The target is cytidine deaminase from Parabasalia.

Target sequence: MAYHTSDEDIKRLFEVASAKKVNSYSPYSHFRVSAALLCRDGSIINGVNVENCSYPNGCCAERSAIYSAISQGYKDFVAILITSDMKDDFIYPCGMCRQVIAEWGNLEVISTKADGKEIKRYHISDLLPEASTPADLTK

Starting minibinder: GKKYIMLSDLKNYEGRRLVDYVFFQSKNRIYADLYYVNEKGEPVGILSVNIDEKGRVKEEMESSHI

A model of the two together, with the target as the first chain:
Amino acid sequence: MAYHTSDEDIKRLFEVASAKKVNSYSPYSHFRVSAALLCRDGSIINGVNVENCSYPNGCCAERSAIYSAISQGYKDFVAILITSDMKDDFIYPCGMCRQVIAEWGNLEVISTKADGKEIKRYHISDLLPEASTPADLTK
Amino acid sequence: GKKYIMLSDLKNYEGRRLVDYVFFQSKNRIYADLYYVNEKGEPVGILSVNIDEKGRVKEEMESSHI
Repeated sequence: MAYHTSDEDIKRLFEVASAKKVNSYSPYSHFRVSAALLCRDGSIINGVNVENCSYPNGCCAERSAIYSAISQGYKDFVAILITSDMKDDFIYPCGMCRQVIAEWGNLEVISTKADGKEIKRYHISDLLPEASTPADLTK
Repeated sequence: GKKYIMLSDLKNYEGRRLVDYVFFQSKNRIYADLYYVNEKGEPVGILSVNIDEKGRVKEEMESSHI
């Protein structure tokens, strides 16, 4: 069954992501992105975009959140919320981030405008249909 | 025949210049994240596409931003 994030948890995720957006390292694009990853036990782990002067070596907020969570021992992710400086439209994960998210299950992906009032909701399977899963690597 | 957009046709996109890319495979599909800069060399976005083995663009995904 696909996870459905409660309105209360969406507000919690946005509050964490929005508060941490200031930590973004985006000196090249000047565009801050922040993510909040929700674990099944209610834990929330933040990530922000970290740019690099060799741009593909940068790390999107979504991957920052997931990699940080794994490094800290969290394992059971159900949703990820993404917010940015974009006031009038929604941001979406890039292709690499879609696959990194898909590794962990059919997470709900929530994109917000900067003020958090308007949201769009997907599951990762909507954004990367037929994504590779760990089962694809077994014989 | 059908009209195809080739990956090579995306070197310049809406006034933006392609400066780098990452390919990855997900199941039986090939994807590319294409990194663009503006005229000042500042990063302005990532275009994500699904391509075939000949570089034909099968689908442009919703736009991403760095």

Every structure and binding outcome here is a computational prediction, not a measurement.

## Mutant 1: S8D, K27R, S64F

The starting design is the first reference. Its Ser8 has no stable contact, Lys27 meets target Glu130 and Ser132, and Ser64 touches target Cys94 and hydrogen-bonds to the Tyr92 backbone. Predicted affinity is essentially unchanged, so the reference stays. Arg27 adds a salt bridge to target Asp136 and hydrogen bonds to the Glu130 and Ala131 backbones, while Phe64 only grazes target Ile91. Gains and losses may cancel.

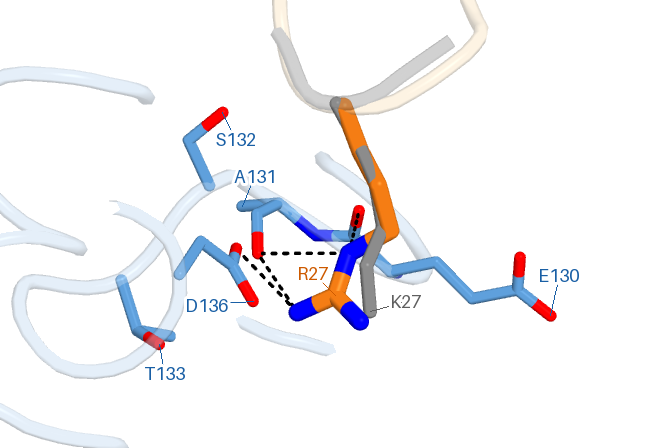
K27R near target Glu130, Ala131 and Asp136, with the old side chain gray, the new one orange and target residues blue. Dashes in these pictures mark polar contacts in a single prediction; the text goes by what most predictions agree on, which may be fewer bonds.

## Mutant 2: F24L, Q25V, M61V

On the binder's strands, Phe24 rests against target Gly95, Met96 and Gln99, Gln25 brushes target Ser132, and Met61 meets target Arg98. The mutant underperforms in silico. No reliable pose emerges, so it is only a guess that leucine covers the target helix less well than a ring.

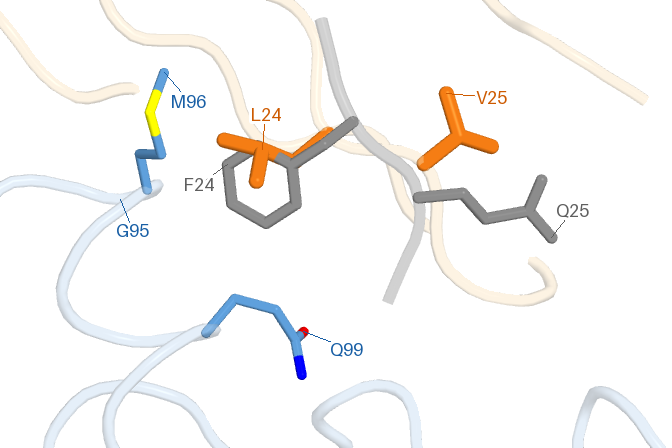
F24L and Q25V with target Gly95, Met96 and Gln99.

## Mutant 3: M6R, N50E, E62P, H65R

Binder Met6 and Asn50 have no lasting contacts. In the tail, Glu62 meets target Tyr92 and Arg98, and His65 lies against target Phe31 and Ile91. Predicted affinity rises, and all four changes enter the reference.

Pro62 keeps the backbone hydrogen bond to target Arg98, and Arg65 stays on target Ile91. Elsewhere, binder Arg29 gains a salt bridge to target Glu130, and binder Met61 reaches target Gly95. Proline may stiffen the tail, but no change is isolated.

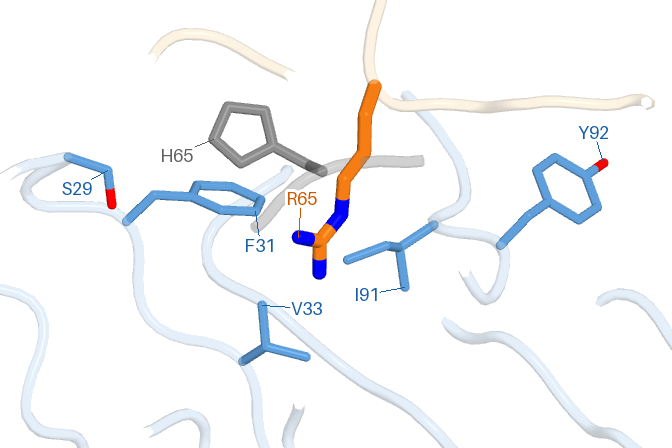
H65R beside target Phe31 and Ile91.

## Mutant 4: D20K, Y31F, P43D, S63A

Binder Asp20 touches target Pro56, Tyr31 meets target Leu128, Pro43 sits against target Tyr28, Ser29 and Tyr55, and Ser63 skims target Tyr92 and Arg98. Predicted affinity falls. Lys20 and Ala63 gain hydrogen bonds and Phe31 keeps its partner, but Asp43 moves to target Phe31, and binder Tyr35 loses target Tyr55. Disturbed packing around Tyr55 may outweigh the gains.

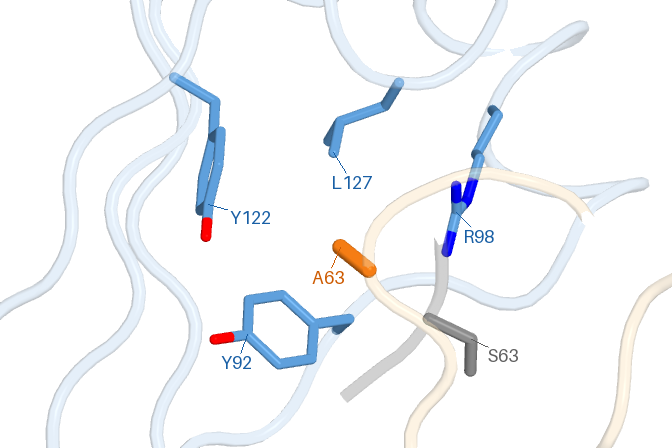
S63A near target Tyr92 and Arg98, with the old binder laid onto the new pose.

## Mutant 5: F24L, S26F, D33G

Binder Phe24 covers the target helix at Gly95, Ser26 hydrogen-bonds to target Gln99 and Ser132, and Asp33 bonds to the target backbone at Gly95 and Met96. Predicted affinity falls sharply, with no dependable pose. Removing both polar side chains along with the ring plausibly dismantles the center of the interface.

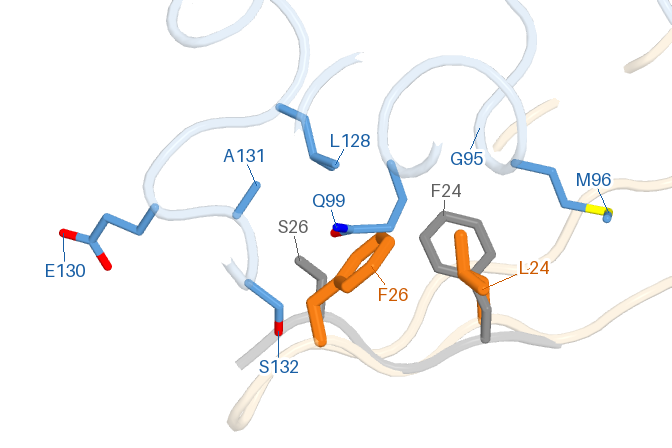
S26F and F24L laid onto the earlier pose, near target Met96, Gln99 and Ser132.

## Mutant 6: F24Q, R29Q, E42L

These changes replace binder Phe24 on the target helix, Arg29 opposite target Glu130, and Glu42, which grazes target Tyr28 and His30. In silico, the mutant underperforms badly. Its placement is uncertain, though losing both aromatic packing and a salt bridge could account for the result.

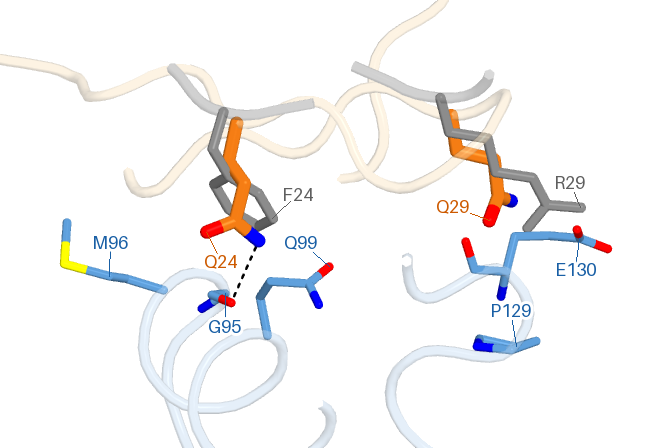
F24Q and R29Q with target Met96, Gln99 and Glu130.

## Mutant 7: F24H, R29K, Y35W, R65K

Binder Phe24 and Arg29 change again, together with Tyr35, which lies against target Tyr55 and Pro56, and Arg65, on target Ile91. The result is a large fall in predicted affinity, without a trustworthy pose. Both lysines preserve charge, so the altered rings seem the likelier cause.

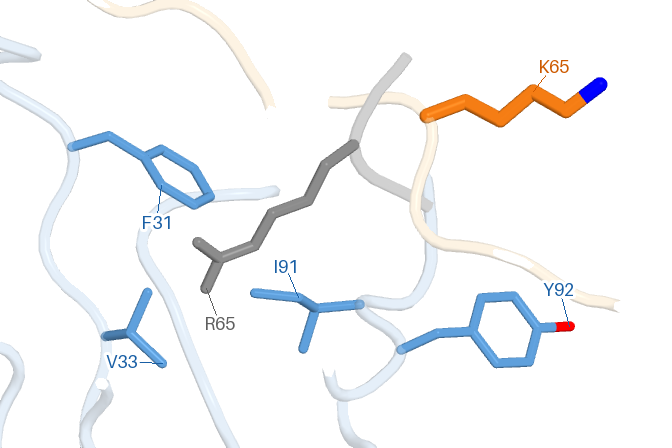
R65K near target Phe31 and Ile91.

## Mutant 8: F24H, Y31F, E42L

Binder Phe24 contacts target Gly95, Met96 and Gln99, Tyr31 contacts target Leu128, and Glu42 is peripheral. This mutant underperforms in silico. His24 hydrogen-bonds to the target Met96 backbone but loses Gln99, while binder Asp33 and Ile46 lose their packing against target Cys94. The new bond apparently cannot make up for a looser fit.

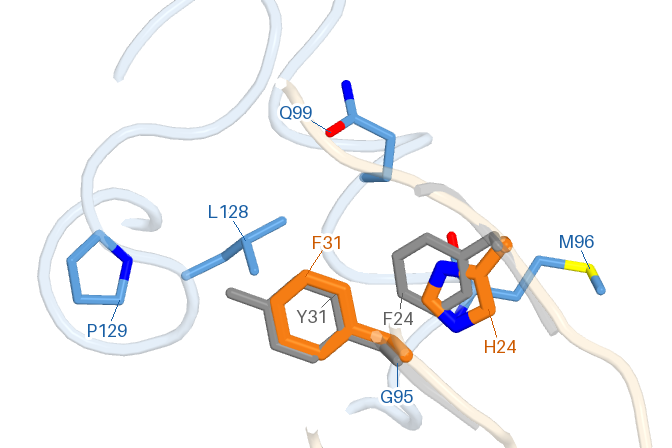
F24H and Y31F with target Gly95, Met96 and Leu128.

## Mutant 9: Y31H, S48M, R65Y

In the reference, Tyr31 leans on target Leu128, Ser48 hydrogen-bonds to the target Gly95 backbone, and Arg65 touches target Ile91. Predicted affinity falls. Met48 reaches target Gly95 and Arg98, and Tyr65 adds target Phe31, but His31 hardly reaches Leu128. Binder Ser26 also loses its hydrogen bonds and Arg29 its salt bridge, which may be the greater cost.

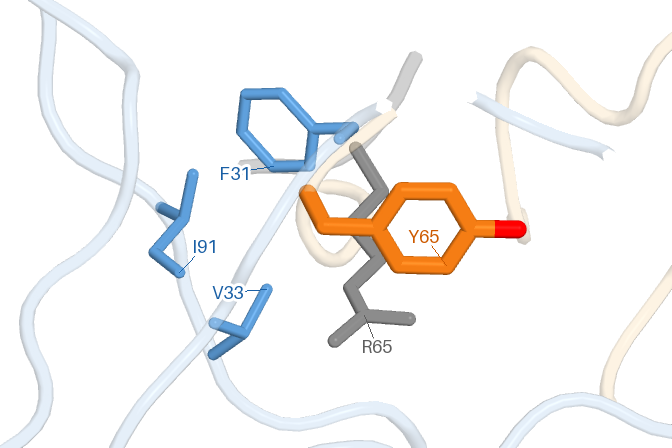
R65Y near target Phe31 and Ile91, with the old binder laid onto the new pose.

## Mutant 10: S26D, D33W, Y35L, E42I

Binder Ser26 and Asp33 hydrogen-bond to the target helix, Tyr35 covers target Tyr55 and Pro56, and Glu42 sits at the rim. Predicted affinity falls steeply, and the binder cannot be placed reliably. Tryptophan may be too bulky where Asp33 approaches the target backbone, although the other changes could contribute.

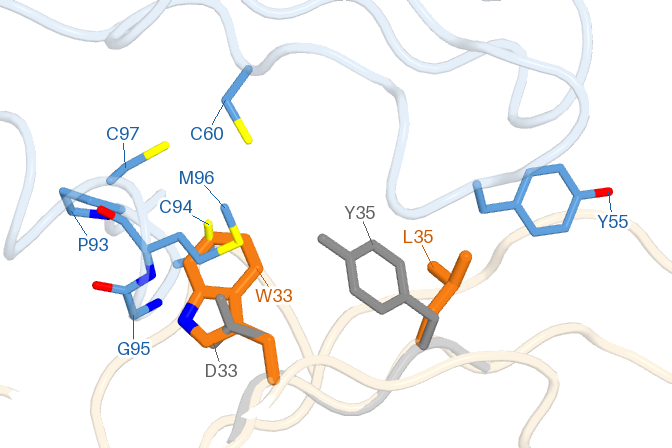
D33W and Y35L laid onto the earlier pose, near target Tyr55, Cys94 and Gly95.

## Mutant 11: D20S, P62Y, R65P

Binder Asp20, Pro62 and Arg65 contact target Pro56, Arg98 and Ile91, respectively. Predicted affinity holds about level, and the reference is kept. In a shifted pose, Ser20 still meets Pro56, Tyr62 lies against target Tyr92 and Arg98, and Pro65 finds target Phe31 and Met86. The tail seems able to settle in several ways.

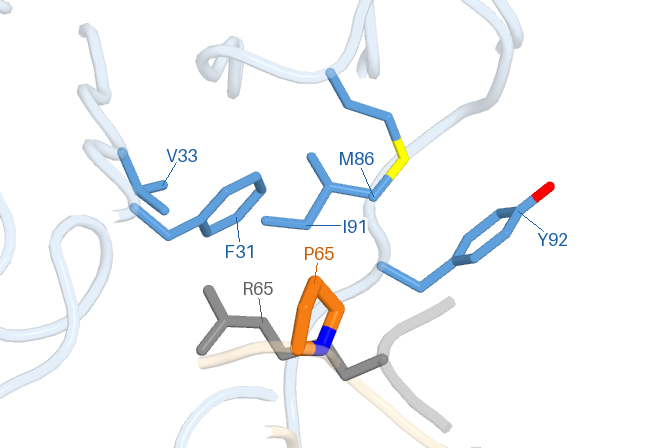
R65P with target Phe31, Met86 and Ile91.

## Mutant 12: P43D, I46V, S64F

Binder Pro43 nestles against target Tyr28, Ser29 and Tyr55, Ile46 touches target Cys94, and Ser64 now only brushes target Tyr92. The mutant underperforms in silico. Asp43 hydrogen-bonds to target Tyr28 and His30, but binder Gly41 loses its bond to Tyr55, Val46 scarcely reaches Cys94, and Phe64 has no stable partner. As in mutant 4, aspartate may pull this loop away from Tyr55.

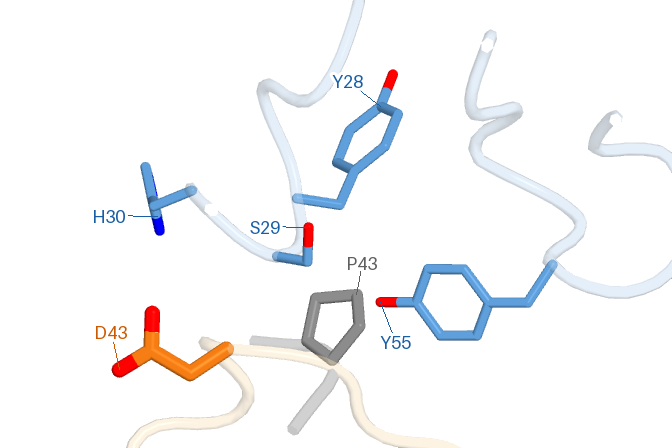
P43D among target Tyr28, Ser29, His30 and Tyr55.

## Mutant 13: V19A, R29Y, P43I

Binder Val19 and Pro43 both contact target Tyr55, while Arg29 pairs with target Glu130. Predicted affinity falls a long way. With no credible pose to inspect, poorer packing around Tyr55 and the lost charge are only possible explanations.

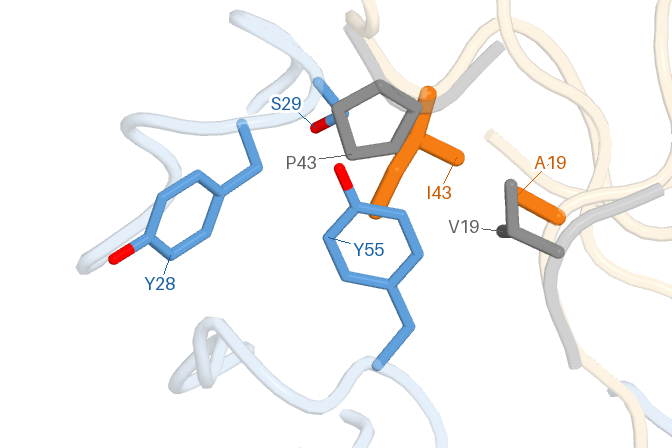
P43I and V19A with target Tyr28, Ser29 and Tyr55.

## Mutant 14: E14K, N38D, S48F

Binder Glu14 and Asn38 make no persistent contact, and Ser48, on the third strand, hydrogen-bonds to the target Gly95 backbone. The mutant outperforms the reference in silico and replaces it, carrying all three changes forward.

Phe48 trades that bond for packing against target Gly95, Arg98 and Leu128. Binder Pro62 gains target Tyr92, and Arg65 moves from target Ile91 to Phe31. Since Lys14 and Asp38 remain out of contact, burial of the new ring is the likeliest cause, though it is not tested alone.

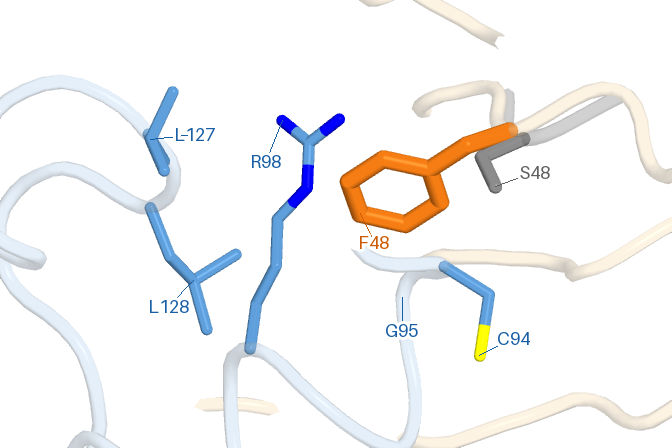
S48F beside target Gly95, Arg98 and Leu128.

## Mutant 15: I5K, V44I, R65H

Of these binder residues, only Arg65 has a steady partner, target Phe31. Predicted affinity falls. His65 merely grazes target Met86, and Lys5 and Ile44 gain nothing. The lost tail contact may matter, as might an effect of Lys5 on the binder's fold.

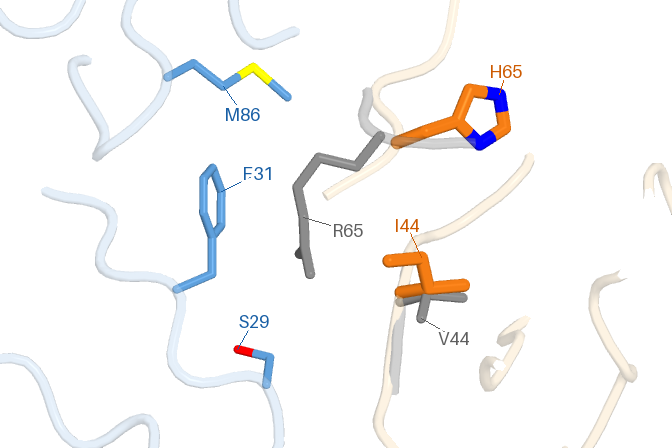
R65H and V44I with target Ser29, Phe31 and Met86.

## Mutant 16: K27R, S64F, I66V

Binder Lys27 now forms a salt bridge with target Asp136 besides meeting Glu130 and Ser132. Ser64 touches target Ile91 and bonds to the Tyr92 backbone, and Ile66 has no stable partner. Predicted affinity barely moves, so the reference stands. Arg27 adds bonds to the target backbone, while Phe64 gives up serine's bond and covers target Phe31, Val33 and Ile91, perhaps an even exchange.

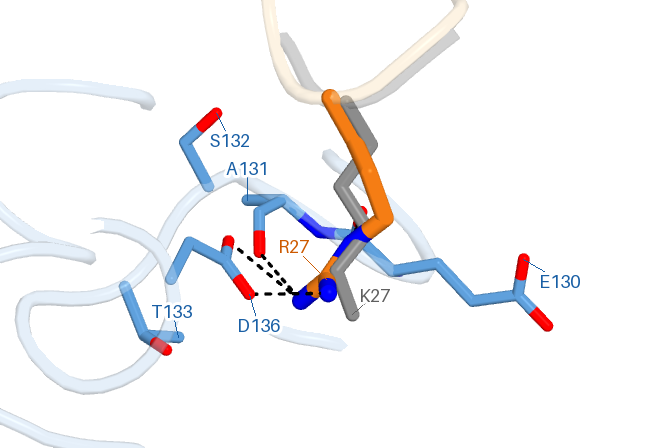
K27R with target Glu130, Ala131, Ser132 and Asp136.

## Mutant 17: R29I, Y31I, G41I, F48W

Binder Arg29 pairs with target Glu130, Tyr31 and Phe48 share target Leu128, and Gly41 skims target Tyr55. The mutant underperforms by a wide margin in silico, leaving no convincing pose. Tryptophan might overfill its site, or isoleucine might strain the glycine loop, but the effects cannot be separated.

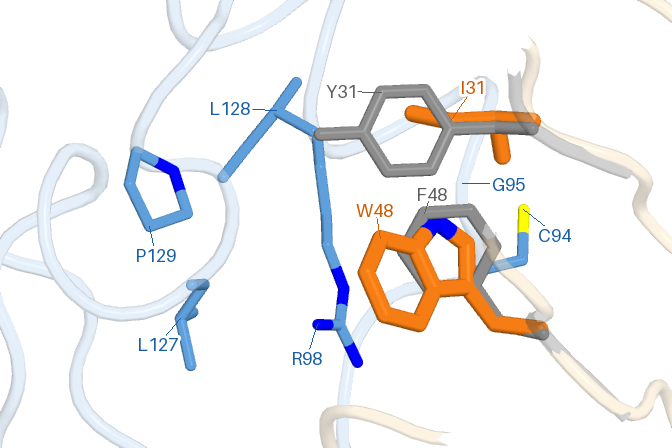
F48W and Y31I near target Gly95, Arg98 and Leu128.

## Mutant 18: Q25K, K27R, S64F

Binder Gln25 has no lasting contact, Lys27 meets target Glu130, Ser132 and Asp136, and Ser64 meets target Ile91 and Tyr92. Predicted affinity rises, and all three changes are kept.

Arg27 retains the Ser132 and Asp136 interactions and bonds to the target Ala131 backbone. Phe64 covers target Phe31, Val33 and Ile91, and Lys25 just brushes Ser132. Mutant 16 shares K27R and S64F, so the difference points to gaining Lys25 or keeping Ile66, which the contacts do not explain.

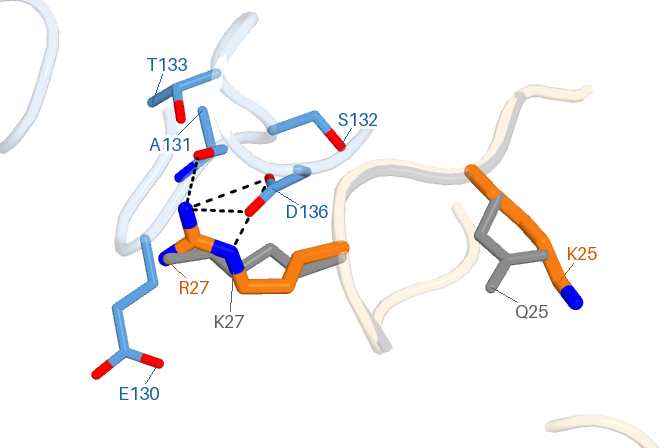
K27R and Q25K near target Ala131, Ser132 and Asp136.

## The resulting design

Mutant 18 is the best overall and far outperforms the start in silico. It carries M6R, E14K, Q25K, K27R, N38D, S48F, N50E, E62P, S64F and H65R.

Final sequence: GKKYIRLSDLKNYKGRRLVDYVFFKSRNRIYADLYYVDEKGEPVGILFVEIDEKGRVKEEMPSFRI

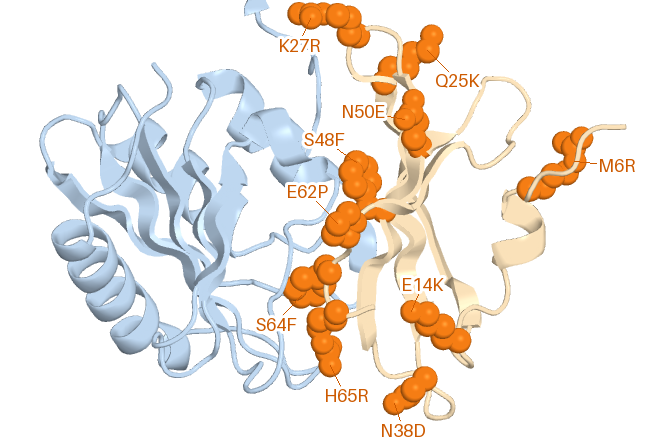
The final complex, with the target pale blue, the binder pale orange and side chains that differ from the start as orange spheres.

## What the predictions favor

Because the changes come in groups, preferences at single positions are inferences. At the center, the predictions favor aromatic binder residues, Phe24, Phe48 and Tyr31, over target Gly95, Met96, Arg98 and Leu128. Beside them, the small polar side chains of binder Ser26 and Asp33 supply hydrogen bonds. Around target Tyr55 and Pro56, the favored surface is largely nonpolar, built from binder Val19, Val22, Tyr35 and Pro43, with Gly41 adding a backbone bond.

The edges are more permissive. Lysine or arginine at binder position 27 suits target Asp136. In the tail, Pro62, Phe64 and Arg65 cover the target patch around Phe31, Ile91 and Tyr92, though other residues can do about as well.

Avoid replacing binder Phe24, Tyr31 or Pro43, or disturbing Ser26, Asp33 or Tyr35: every mutant that does so has lower predicted affinity, even when it gains hydrogen bonds.